A Case Study in Recognition: An Antibody Fv on the Sulfurtransferase TusA

The target is TusA from a member of the Burkholderiales, a small protein that carries sulfur on a conserved cysteine. Its sequence is: MSASDATGGAGELPAHQHEVDATGLNCPLPILRAKKALAQMGSGDVLRVLTTDPNAVRDFQAFSRQTGNALLAQQSDDGRTAHFLRRR

The binder is an antibody Fv, a heavy-chain variable domain (HC) paired with a light-chain variable domain (LC). The starting sequences are: VH: QVQLVQSGAEVKKPGSSVKVSCKASGGDFSYEIYSWVRQAPGQGLEWMGGIFHLIGRTNYAQKFQGRVTITADESTSTAYMELSSLRSEDTAVYYCAREGDDDEDSPNHDYIYLDIWGQGTTVTVSS VL: QSALTQPASVSASPGQSITISCTGTSSDGKYIKNVSWYQQHPGKAPKLLIFDNVNRASGVSHRFSGSKSGNTASLTISGLQAEDEADYYCASQIESYPFVFGTGTKVTVL

Co-folded model of the target and the binder:
């Protein structure tokens, strides 16, 4: 089943090849799951990570800065945030 | 294989502070989470807090909030725990420990466990 | 507030099996999650035995097994040996704390 969200604005969000559901998890677990998934991906592939922890927004920004995996977008809706990361 | 080596025993007076170090070797320090756990004489283990240096995140147990500061120095692969306003009740062995990675036998990835431990640092607070 | 309760002590003769319980007490009704178990000999650092309720850490004897049902986890030591005389702690996430230790159990080999 496609991981694509049915919400409007599809041309504004990056395409993604991989997805991790980290909803219900709190810091630091969403970052650890994303790290593990990125390690298994090829350079240039995009990971979509789903979270409900409010801290995840800042955590993924810090993660992107420190690792060089580009944070392409963050979209929050209904208490959930999608983070789009490109494998360096 | 990761090894954690802690600083030596300390004797402190009430009201002072102590800063214990925990040097990691053999791992990827920035990507690892380090916890501090203490044990008073004859008592159980007590989680104090932890640090995930990669994202600059620290967490503290509520009991220690305001008195404990956990930091890390990536250039030396060393985590630190500083406890201020020491009291005799803070006499304990202080351990650092590393959070374990998920493995193939654990499909859930929503948990923390402490797989590598330092040797412990005895802090004695006496007047 | 919430805590992980263990029996204070358990004793048995060599060759027997013992079971140590770890029960969450919850002010909000939450169940314990992802229990780990630690062994501590006197004067030594704790050693991980079990993680994620049932998984043995590398190098841990198959005499140690973990289980979980509802809000209670259990550590079973079969074929009890003198070297098993130690303190045992469970740990888990409960409520808003990312990590909480149980009250600890002293195992004595008779």
């Amino acid at each position: 089943m496609s991981a694509s969200d049915a919400t409007g604005g599809a041309g504004e969000l990056p395409a993604h090849q991989h997805e991790v559901d980290a909803t219900g998890l709190n810091c630091p677990l969403p970052i650890l799951r994303a790290k593990k998934a990125l390690a298994q991906m090829g350079s240039g592939d995009v990971l979509r990570v789903l979270t409900t922890d409010p801290n995840a927004v800042r955590d993924f920004q810090a993660f992107s800065r420190q690792t060089g995996n580009a944070l392409l977008a963050q979209q929050s809706d209904d208490g959930r945030t999608a983070h789009f990361l490109r494998r360096r | 294989q990761v090894q954690l080596v802690q600083s030596g025993a300390e004797v402190k007076k009430p009201g002072s502070s102590v800063k214990v170090s925990c040097k990691a070797s053999g791992g990827d320090f920035s990507y690892e989470i380090y916890s501090w756990v203490r044990q008073a004489p004859g008592q159980g283990l007590e989680w104090m807090g932890g640090i995930f240096h990669l994202i600059g995140r620290t967490n503290y147990a509520q009991k220690f909030q305001g008195r404990v500061t956990i930091t890390a120095d990536e250039s030396t692969s060393t985590a630190y725990m500083e406890l201020s306003s020491l009291r005799s009740e803070d006499t304990a062995v202080y351990y650092c420990a590393r959070e374990g990675d998920d493995d193939e036998d654990s499909p859930n990835h929503d948990y923390i466990y402490l797989d590598i431990w330092g040797q412990g640092t005895t802090v004695t607070v006496s007047s | 507030q919430s805590a992980l309760t263990q029996p204070a002590s358990v004793s048995a003769s060599p060759g027997q099996s013992i079971t140590i319980s770890c029960t969450g007490t919850s002010s909000d009704g939450k169940y314990i999650k992802n229990v780990s178990w630690y062994q501590q000999h006197p004067g030594k650092a704790p050693k991980l035995l079990i993680f994620d309720n049932v998984n043995r850490a590398s190098g841990v004897s198959h005499r140690f097994s973990g289980s979980k049902s509802g809000n209670t986890a259990s550590l079973t030591i079969s074929g009890l040996q003198a070297e098993d005389e130690a303190d045992y702690y469970c740990a888990s996430q409960i409520e808003s704390y990312p990590f909480v230790f149980g009250t600890g159990t002293k195992v004595t080999v008779l």

Residues are numbered sequentially along each chain, not by an antibody scheme. Structures and outcomes alike are computed: each verdict below reflects a predicted interface, not a measured affinity.

The site on TusA combines a loop, Asn26 and Cys27, with helical residues running from Pro28 to Lys36 and from Asn55 to Thr67. It offers greasy patches (Pro28, Leu29, Ile31, Leu32, Ala62, Phe63) edged by charge (Arg33, Lys35, Lys36, Arg58, Asp59). In the starting design the first two heavy-chain loops, CDR-H1 and CDR-H2, do most of the work. HC Tyr31 lies on TusA Lys35 and Thr67, HC Ile33 on Pro28, and HC Phe52 on Pro28 and Ile31. HC Leu54 meets Phe63, Gln66 and Thr67, while HC Ile55 sits among Ile31, Asp59, Ala62 and Phe63. HC Arg57 pairs its charge with Asp59.

The first mutant carries lysine in place of HC Asp110, in CDR-H3, with proline in place of LC Glu95 and aspartate in place of LC Ser96, both in CDR-L3. Asp110 only grazes TusA Leu25 and Leu29; the two light-chain residues have no steady contact. Binding of this binder to the target, given the three substitutions, is predicted to rise. Lys110 now lies along Pro28, Leu29 and Leu32, perhaps because its long hydrocarbon stem suits a greasy surface. The light-chain residues still touch nothing steadily. All three substitutions are kept.

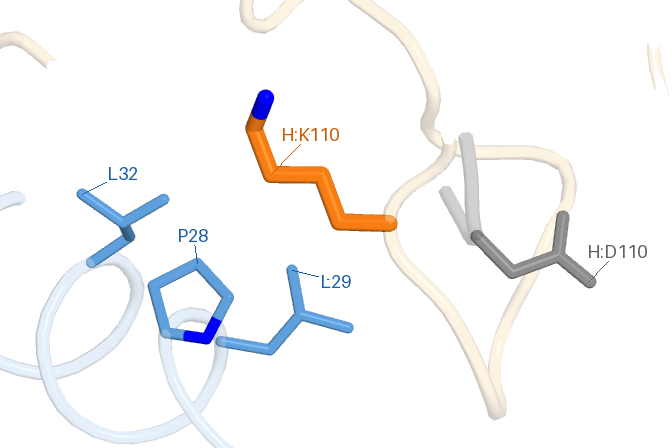
Lysine in place of HC Asp110, with the old side chain gray, the new one orange and TusA Pro28, Leu29 and Leu32 blue; the old binder is laid onto the new pose. Each close-up shows one of several predicted models, with close polar atoms joined by dashes; some don't hold up in repeat predictions, and the text doesn't count them.

The next mutant changes three CDR-H2 residues: isoleucine in place of HC Phe52, methionine in place of HC Ile55 and glycine in place of HC Arg57. Phe52 covers TusA Pro28 and Ile31; Ile55 nestles among Ile31, Asp59, Ala62 and Phe63; Arg57 bridges to Asp59 and hydrogen-bonds to Asn55, though it also lies near the like-charged Arg58. Under these substitutions, binding to the target is predicted to be far worse. The model cannot place the mutant reliably, so no new contacts can be read. Glycine has no side chain to replace the charge of Arg57, a likely part of the loss. The best design so far is unchanged.

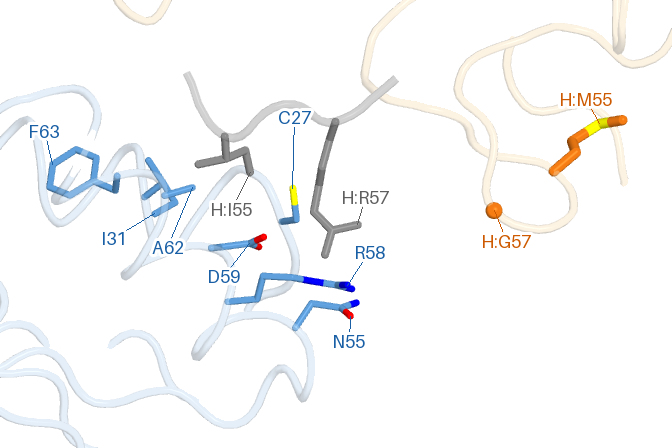
Methionine in place of HC Ile55 and glycine in place of HC Arg57, laid onto the earlier design's pose, near TusA Cys27, Ile31, Asn55, Arg58, Asp59, Ala62 and Phe63.

Another mutant has arginine in place of HC Leu54, valine in place of HC Ile55 and phenylalanine in place of LC Tyr97. Leu54 rests on TusA Phe63 and Gln66, Ile55 occupies its four-residue pocket, and Tyr97 has no steady contact. Judged against the best design so far, this mutant's predicted hold on the target is much firmer. Arg54 meets Phe63 and Thr67, and Val55 keeps every contact of the isoleucine. HC Tyr31 gains Ile31 and HC Phe52 gains Cys27, while HC Arg57 loses its hydrogen bond to Asn55. These modest shifts do not fully explain so large a gain. The three substitutions carry forward.

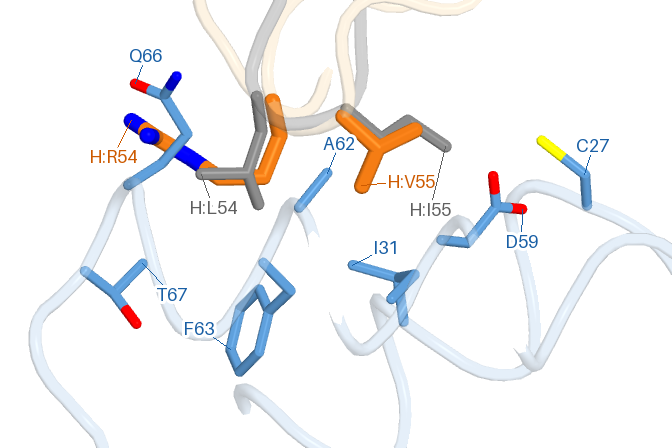
Arginine in place of HC Leu54 and valine in place of HC Ile55, near TusA Cys27, Ile31, Asp59, Ala62, Phe63, Gln66 and Thr67.

In the mutant that follows, glutamine stands in place of HC Tyr31, histidine in place of HC Arg57 and tyrosine in place of HC Pro107. Tyr31 spreads over TusA Ile31, Leu32, Lys35 and Phe63; Arg57 contacts Asn55 and bridges to Asp59; Pro107 just brushes Gly24 and Leu25. Binding of this binder to the target, given these changes, is predicted to drop sharply. No dependable pose emerges. Glutamine lacks the aromatic ring that lets Tyr31 cover a mixed patch, which probably contributes. None of the three is retained.

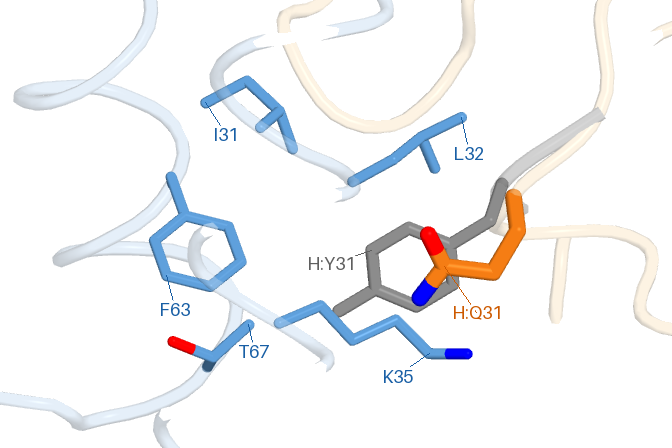
Glutamine in place of HC Tyr31, laid onto the earlier design's pose, near TusA Ile31, Leu32, Lys35, Phe63 and Thr67.

A further mutant carries glutamine in place of HC Asp28, methionine in place of HC Val55 and methionine in place of HC Lys110. Asp28, in CDR-H1, forms a salt bridge with TusA Lys35; Val55 fills the pocket of Ile31, Asp59, Ala62 and Phe63; Lys110 lies on Pro28 and Leu29. Under these substitutions, binding to the target is predicted to be far worse. The modelled placement is again too uncertain to interpret. Neutral glutamine cannot keep the salt bridge, one plausible cause among three changes. The earlier residues remain.

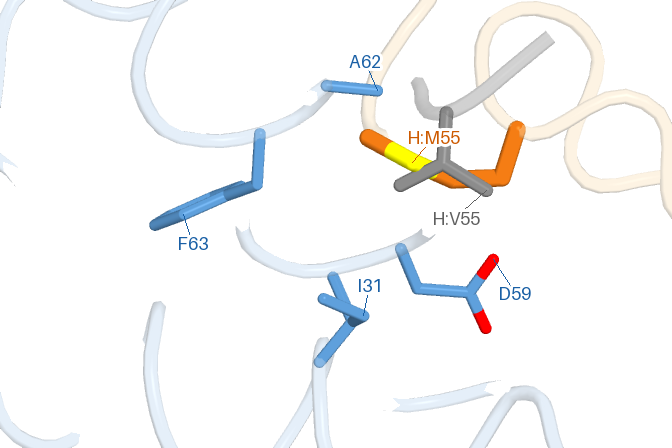
Methionine in place of HC Val55, near TusA Ile31, Asp59, Ala62 and Phe63.

Next come aspartate in place of HC Tyr31, leucine in place of HC Ile33 and lysine in place of HC Arg57. Tyr31 covers the same four TusA residues as before, Ile33 touches Pro28, and Arg57 meets Asn55 and bridges to Asp59. Judged against the best design so far, this mutant's predicted hold on the target is much looser. Its interface cannot be located with confidence. Aspartate is small and charged where tyrosine offers a broad ring, so position 31 is a reasonable suspect, though not an isolated one. The best design so far stands.

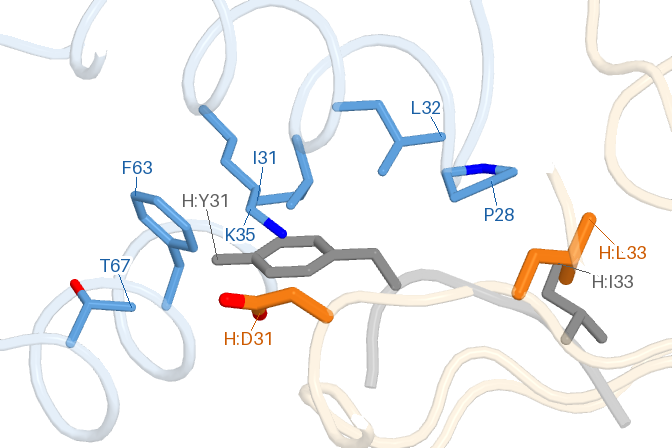
Aspartate in place of HC Tyr31 and leucine in place of HC Ile33, near TusA Pro28, Ile31, Leu32, Lys35, Phe63 and Thr67.

The following mutant has valine in place of HC Ile33, isoleucine in place of HC Arg54 and lysine in place of LC Pro98. Ile33 touches TusA Pro28, Arg54 rests on Phe63 and Thr67, and Pro98 has no steady contact. Binding of this binder to the target, given these substitutions, is predicted to rise. Val33 keeps Pro28, Ile54 keeps only Thr67, and Lys98 touches nothing steadily. The whole pose shifts: HC Phe52 gains Leu32, the backbone of HC His109 hydrogen-bonds to Arg33, and HC Lys110 trades Pro28 for Leu25, while HC Tyr31 loses Ile31. With so much moving at once, the contacts do not show which change helps. All three are kept.

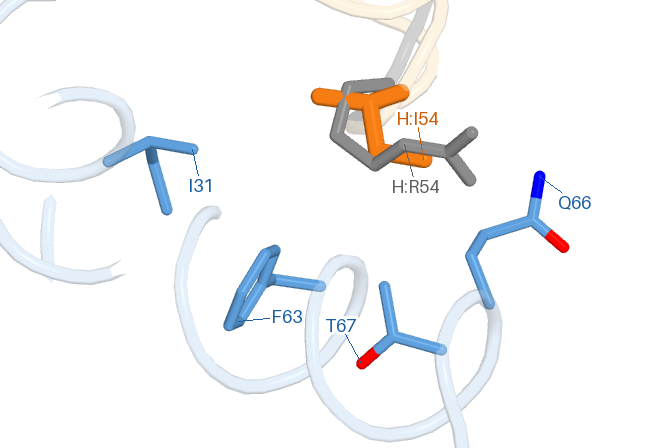
Isoleucine in place of HC Arg54, near TusA Ile31, Phe63, Gln66 and Thr67.

Now lysine stands in place of HC Arg57, tryptophan in place of HC Tyr111 and valine in place of HC Ile112. Arg57 contacts TusA Asn55, bridges to Asp59 and lies near Arg58; Tyr111 has a marginal contact with Leu29; Ile112 rests on Pro28. Under these substitutions, binding to the target is predicted to be worse. Lys57 keeps the salt bridge but loses Asn55, Trp111 makes only slight contact with Asn26 and Leu29, and Val112 adds Leu29 to Pro28. Lysine matches arginine's charge but not its broader end group, which may matter here. The three substitutions are dropped.

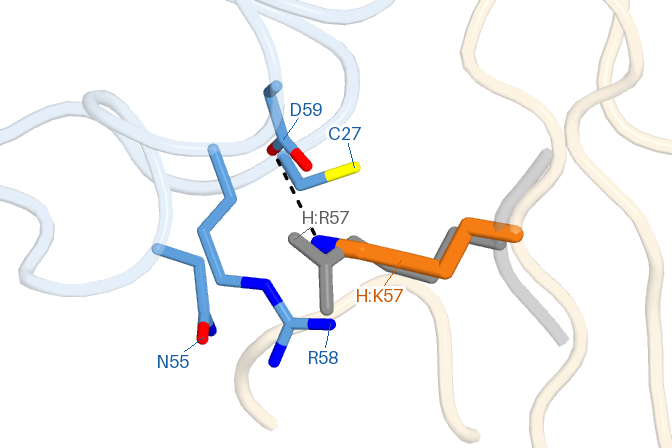
Lysine in place of HC Arg57, near TusA Cys27, Asn55, Arg58 and Asp59.

Three aromatic residues arrive together in the next mutant: phenylalanine in place of HC Asp28, tryptophan in place of HC Phe52 and tryptophan in place of HC Asp101. Asp28 bridges to TusA Lys35, Phe52 covers Cys27, Pro28, Ile31 and Leu32, and Asp101 has no steady contact. Judged against the best design so far, this mutant's predicted hold on the target is much looser. Phe28 still lies against Lys35 but without the salt bridge. Trp52 swaps Leu32 for Asp59, and Trp101 reaches Leu29 and Leu32. Losing the opposite charge beside Lys35 may cost more than the extra aromatic contact returns. The previous residues stay.

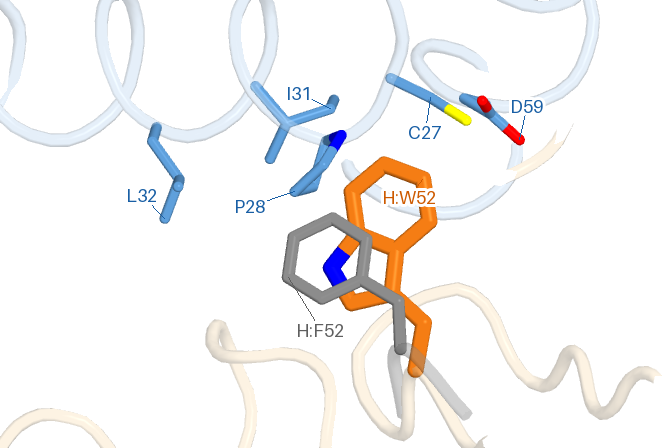
Tryptophan in place of HC Phe52, near TusA Cys27, Pro28, Ile31, Leu32 and Asp59.

Another mutant pairs arginine in place of HC Val55 with glutamate in place of HC Asp101 and serine in place of HC Tyr111. Val55 sits against TusA Ile31, Asp59 and Phe63; Asp101 is free of steady contact; Tyr111 lightly meets Leu29. Binding of this binder to the target, given these changes, is predicted to fall steeply. Arg55 bridges to Asp59 and hydrogen-bonds to Asn55, yet it crowds like-charged Arg58 and gives up Ile31 and Phe63. HC Asp28 also loses its bridge to Lys35. A large charged side chain seems poorly suited to this partly greasy pocket. The best design so far is untouched.

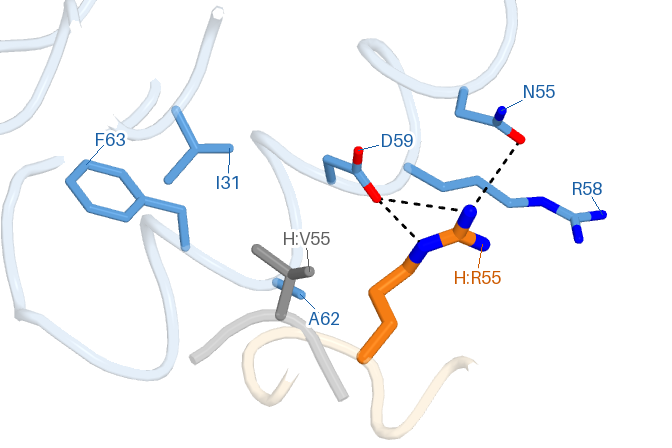
Arginine in place of HC Val55, near TusA Ile31, Asn55, Arg58, Asp59, Ala62 and Phe63.

In the next case, alanine replaces HC Val55, aspartate replaces HC Glu104 and arginine replaces LC Phe97. Val55 has the same contacts with TusA Ile31, Asp59 and Phe63, Glu104 skims Lys36, and Phe97 lies on Cys27. Under these substitutions, binding to the target is predicted to be far worse. Ala55 retains only Asp59, Asp104 loses its slight contact, and the side chain of Arg97 hydrogen-bonds to the backbone of Cys27. Alanine is probably too small to fill the pocket, though the other changes may share the blame. All three are set aside.

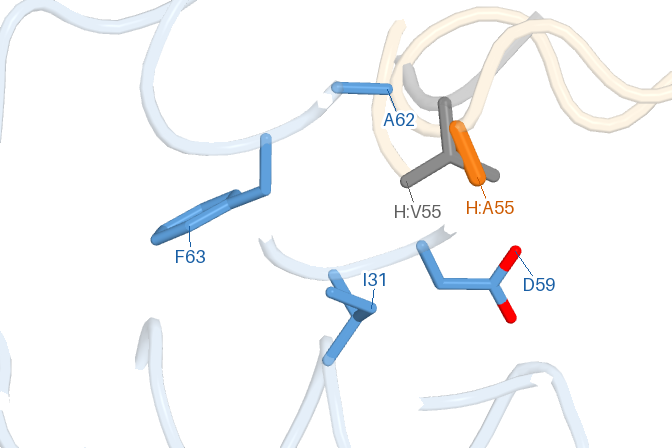
Alanine in place of HC Val55, near TusA Ile31, Asp59, Ala62 and Phe63.

The mutant after that has arginine in place of HC Tyr34, serine in place of HC Gly100 and arginine in place of LC Gln93. Neither heavy-chain residue has a steady target contact, and Gln93 makes only a faint one with TusA Cys27. Judged against the best design so far, this mutant's predicted hold on the target is firmer. The side chain of Arg93 hydrogen-bonds to the backbone of Cys27, a polar contact that may help; Arg34 and Ser100 remain without steady contacts. HC Tyr31 regains Ile31, HC Ile54 gains Gln66, and HC Val55 exchanges Ile31 for Ala62. The three substitutions are carried forward.

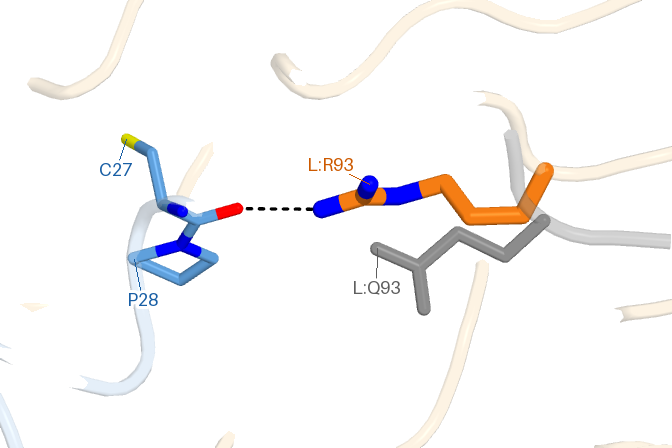
Arginine in place of LC Gln93, near TusA Cys27 and Pro28.

Aspartate in place of HC Val55, valine in place of HC Tyr111 and tyrosine in place of LC Pro95 make up the next mutant. Val55 lies on TusA Asp59 and Ala62, Tyr111 covers Pro28, Leu29 and Leu32, and Pro95 rests on Asn26. Binding of this binder to the target, given these substitutions, is predicted to drop sharply. Asp55 bridges to Arg58 but sits near like-charged Asp59. Val111 loses all steady contact, while Tyr95 keeps Asn26 and hydrogen-bonds to Asp53 and Asn55. Placing a negative charge beside Asp59 is a likely penalty. The earlier residues are restored.

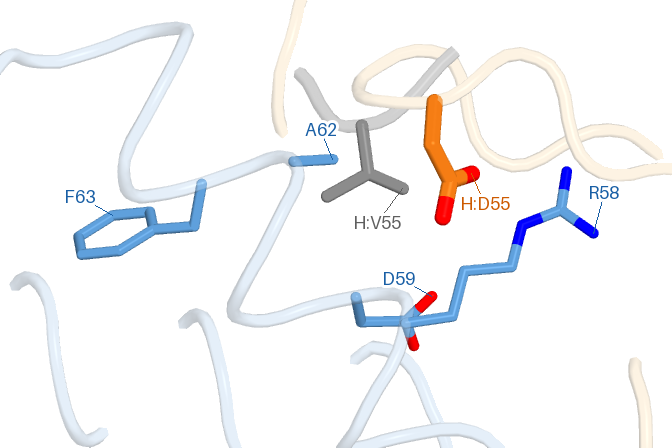
Aspartate in place of HC Val55, near TusA Arg58, Asp59, Ala62 and Phe63.

A different set follows: tyrosine in place of HC Val55, tryptophan in place of HC Tyr111 and histidine in place of LC Asp96. Val55 and Tyr111 have the contacts just described, and Asp96 hydrogen-bonds to TusA Asn55. Under these substitutions, binding to the target is predicted to be far worse. Tyr55 keeps Asp59 and Ala62 and adds a side-chain hydrogen bond to the backbone of Asp59. Trp111, however, has no steady contact, and His96 has only weak ones. The bulk of tyrosine may strain a site that accepts valine. Nothing is carried over.

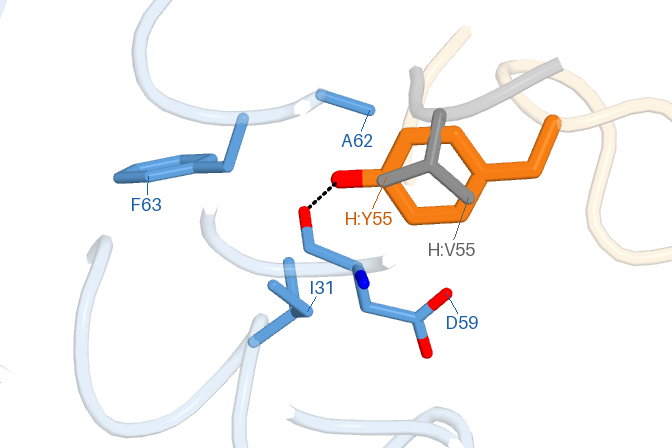
Tyrosine in place of HC Val55, near TusA Ile31, Asp59, Ala62 and Phe63.

The next mutant carries serine in place of HC Tyr31, leucine in place of HC Glu99 and threonine in place of LC Pro95. Tyr31 spans TusA Ile31, Leu32, Lys35 and Phe63; Glu99 glances off Pro28; Pro95 rests on Asn26. Judged against the best design so far, this mutant's predicted hold on the target is much looser. Ser31 keeps only Lys35, through contact and a hydrogen bond, while Leu99 and Thr95 have no steady contact. LC Asp96 also loses its hydrogen bond to Asn55. Serine is too small to span the patch that tyrosine covers, a probable contributor. The best design so far holds.

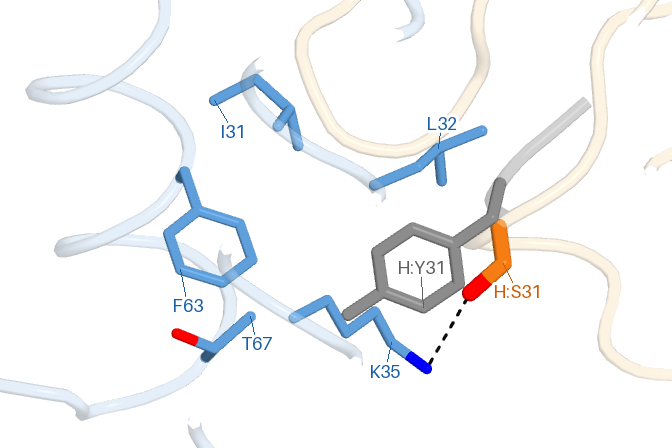
Serine in place of HC Tyr31, near TusA Ile31, Leu32, Lys35, Phe63 and Thr67.

Another mutant combines tyrosine in place of HC Asp101, histidine in place of HC Tyr111 and valine in place of LC Asn53. Asp101 lies on TusA Leu32, Tyr111 covers Pro28, Leu29 and Leu32, and Asn53, in CDR-L2, has no steady contact. Binding of this binder to the target, given these substitutions, is predicted to stay about level. Tyr101 takes up Leu29 and Leu32 as His111 lets go of its contacts; Val53 adds none. One aromatic ring may stand in for the other. With no clear gain, the substitutions are not adopted.

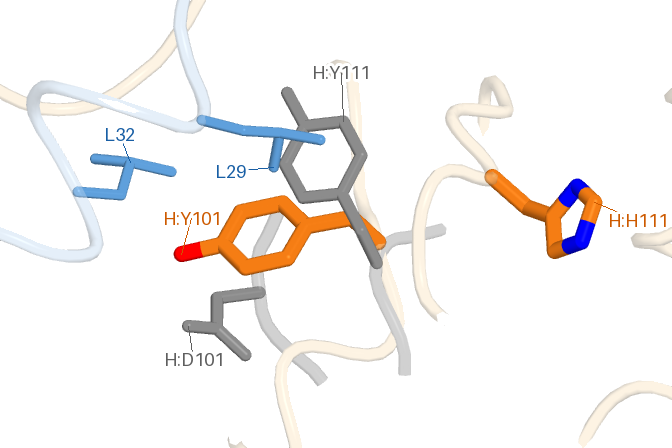
Tyrosine in place of HC Asp101 and histidine in place of HC Tyr111, with the old binder laid onto the new pose, near TusA Leu29 and Leu32.

The overall best is therefore the mutant completed by HC Arg34, HC Ser100 and LC Arg93, together with the substitutions kept before them. Its predicted hold on TusA is far firmer than that of the starting design, and its modelled interface is confident. Its sequences are: VH: QVQLVQSGAEVKKPGSSVKVSCKASGGDFSYEVRSWVRQAPGQGLEWMGGIFHIVGRTNYAQKFQGRVTITADESTSTAYMELSSLRSEDTAVYYCARESDDDEDSPNHKYIYLDIWGQGTTVTVSS VL: QSALTQPASVSASPGQSITISCTGTSSDGKYIKNVSWYQQHPGKAPKLLIFDNVNRASGVSHRFSGSKSGNTASLTISGLQAEDEADYYCASRIPDFKFVFGTGTKVTVL

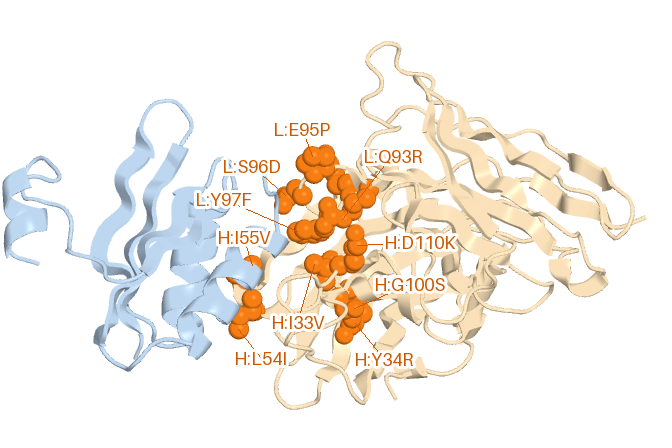
The whole final complex, with TusA pale blue, the binder pale orange and the side chains that differ from the start shown as orange spheres.

What, then, does this target want from a binder? The predictions favor a heavy chain that does most of the holding. Position 31 favors tyrosine, broad enough to cover Ile31, Leu32, Lys35 and Phe63; glutamine, aspartate and serine all appear in much weaker predicted binders. Position 28 favors aspartate, facing Lys35, and position 52 favors phenylalanine over the greasy patch around Pro28 and Ile31. Position 55 favors a compact, branched, greasy side chain: valine serves well, while methionine, alanine, tyrosine and either charge accompany large predicted losses. Position 57 favors arginine, which bridges to Asp59; even lysine, which can keep that bridge, appears only in mutants predicted to be weaker.

Other positions are more forgiving. Position 54 accepts arginine or isoleucine in improved designs, and position 33 accepts valine. In CDR-H3, an aromatic residue over Leu29 and Leu32 seems useful, from position 111 or perhaps 101. On the light chain, the predictions favor Arg93 and Phe97 at Cys27, Pro95 at Asn26 and Asp96 at Asn55. What to avoid is charge or excess bulk at HC position 55, loss of the charge pairs with Lys35 and Asp59, and the assumption that more contacts mean a better predicted outcome. Every mutant here changes three residues at once, so these preferences are patterns across trials, not isolated effects.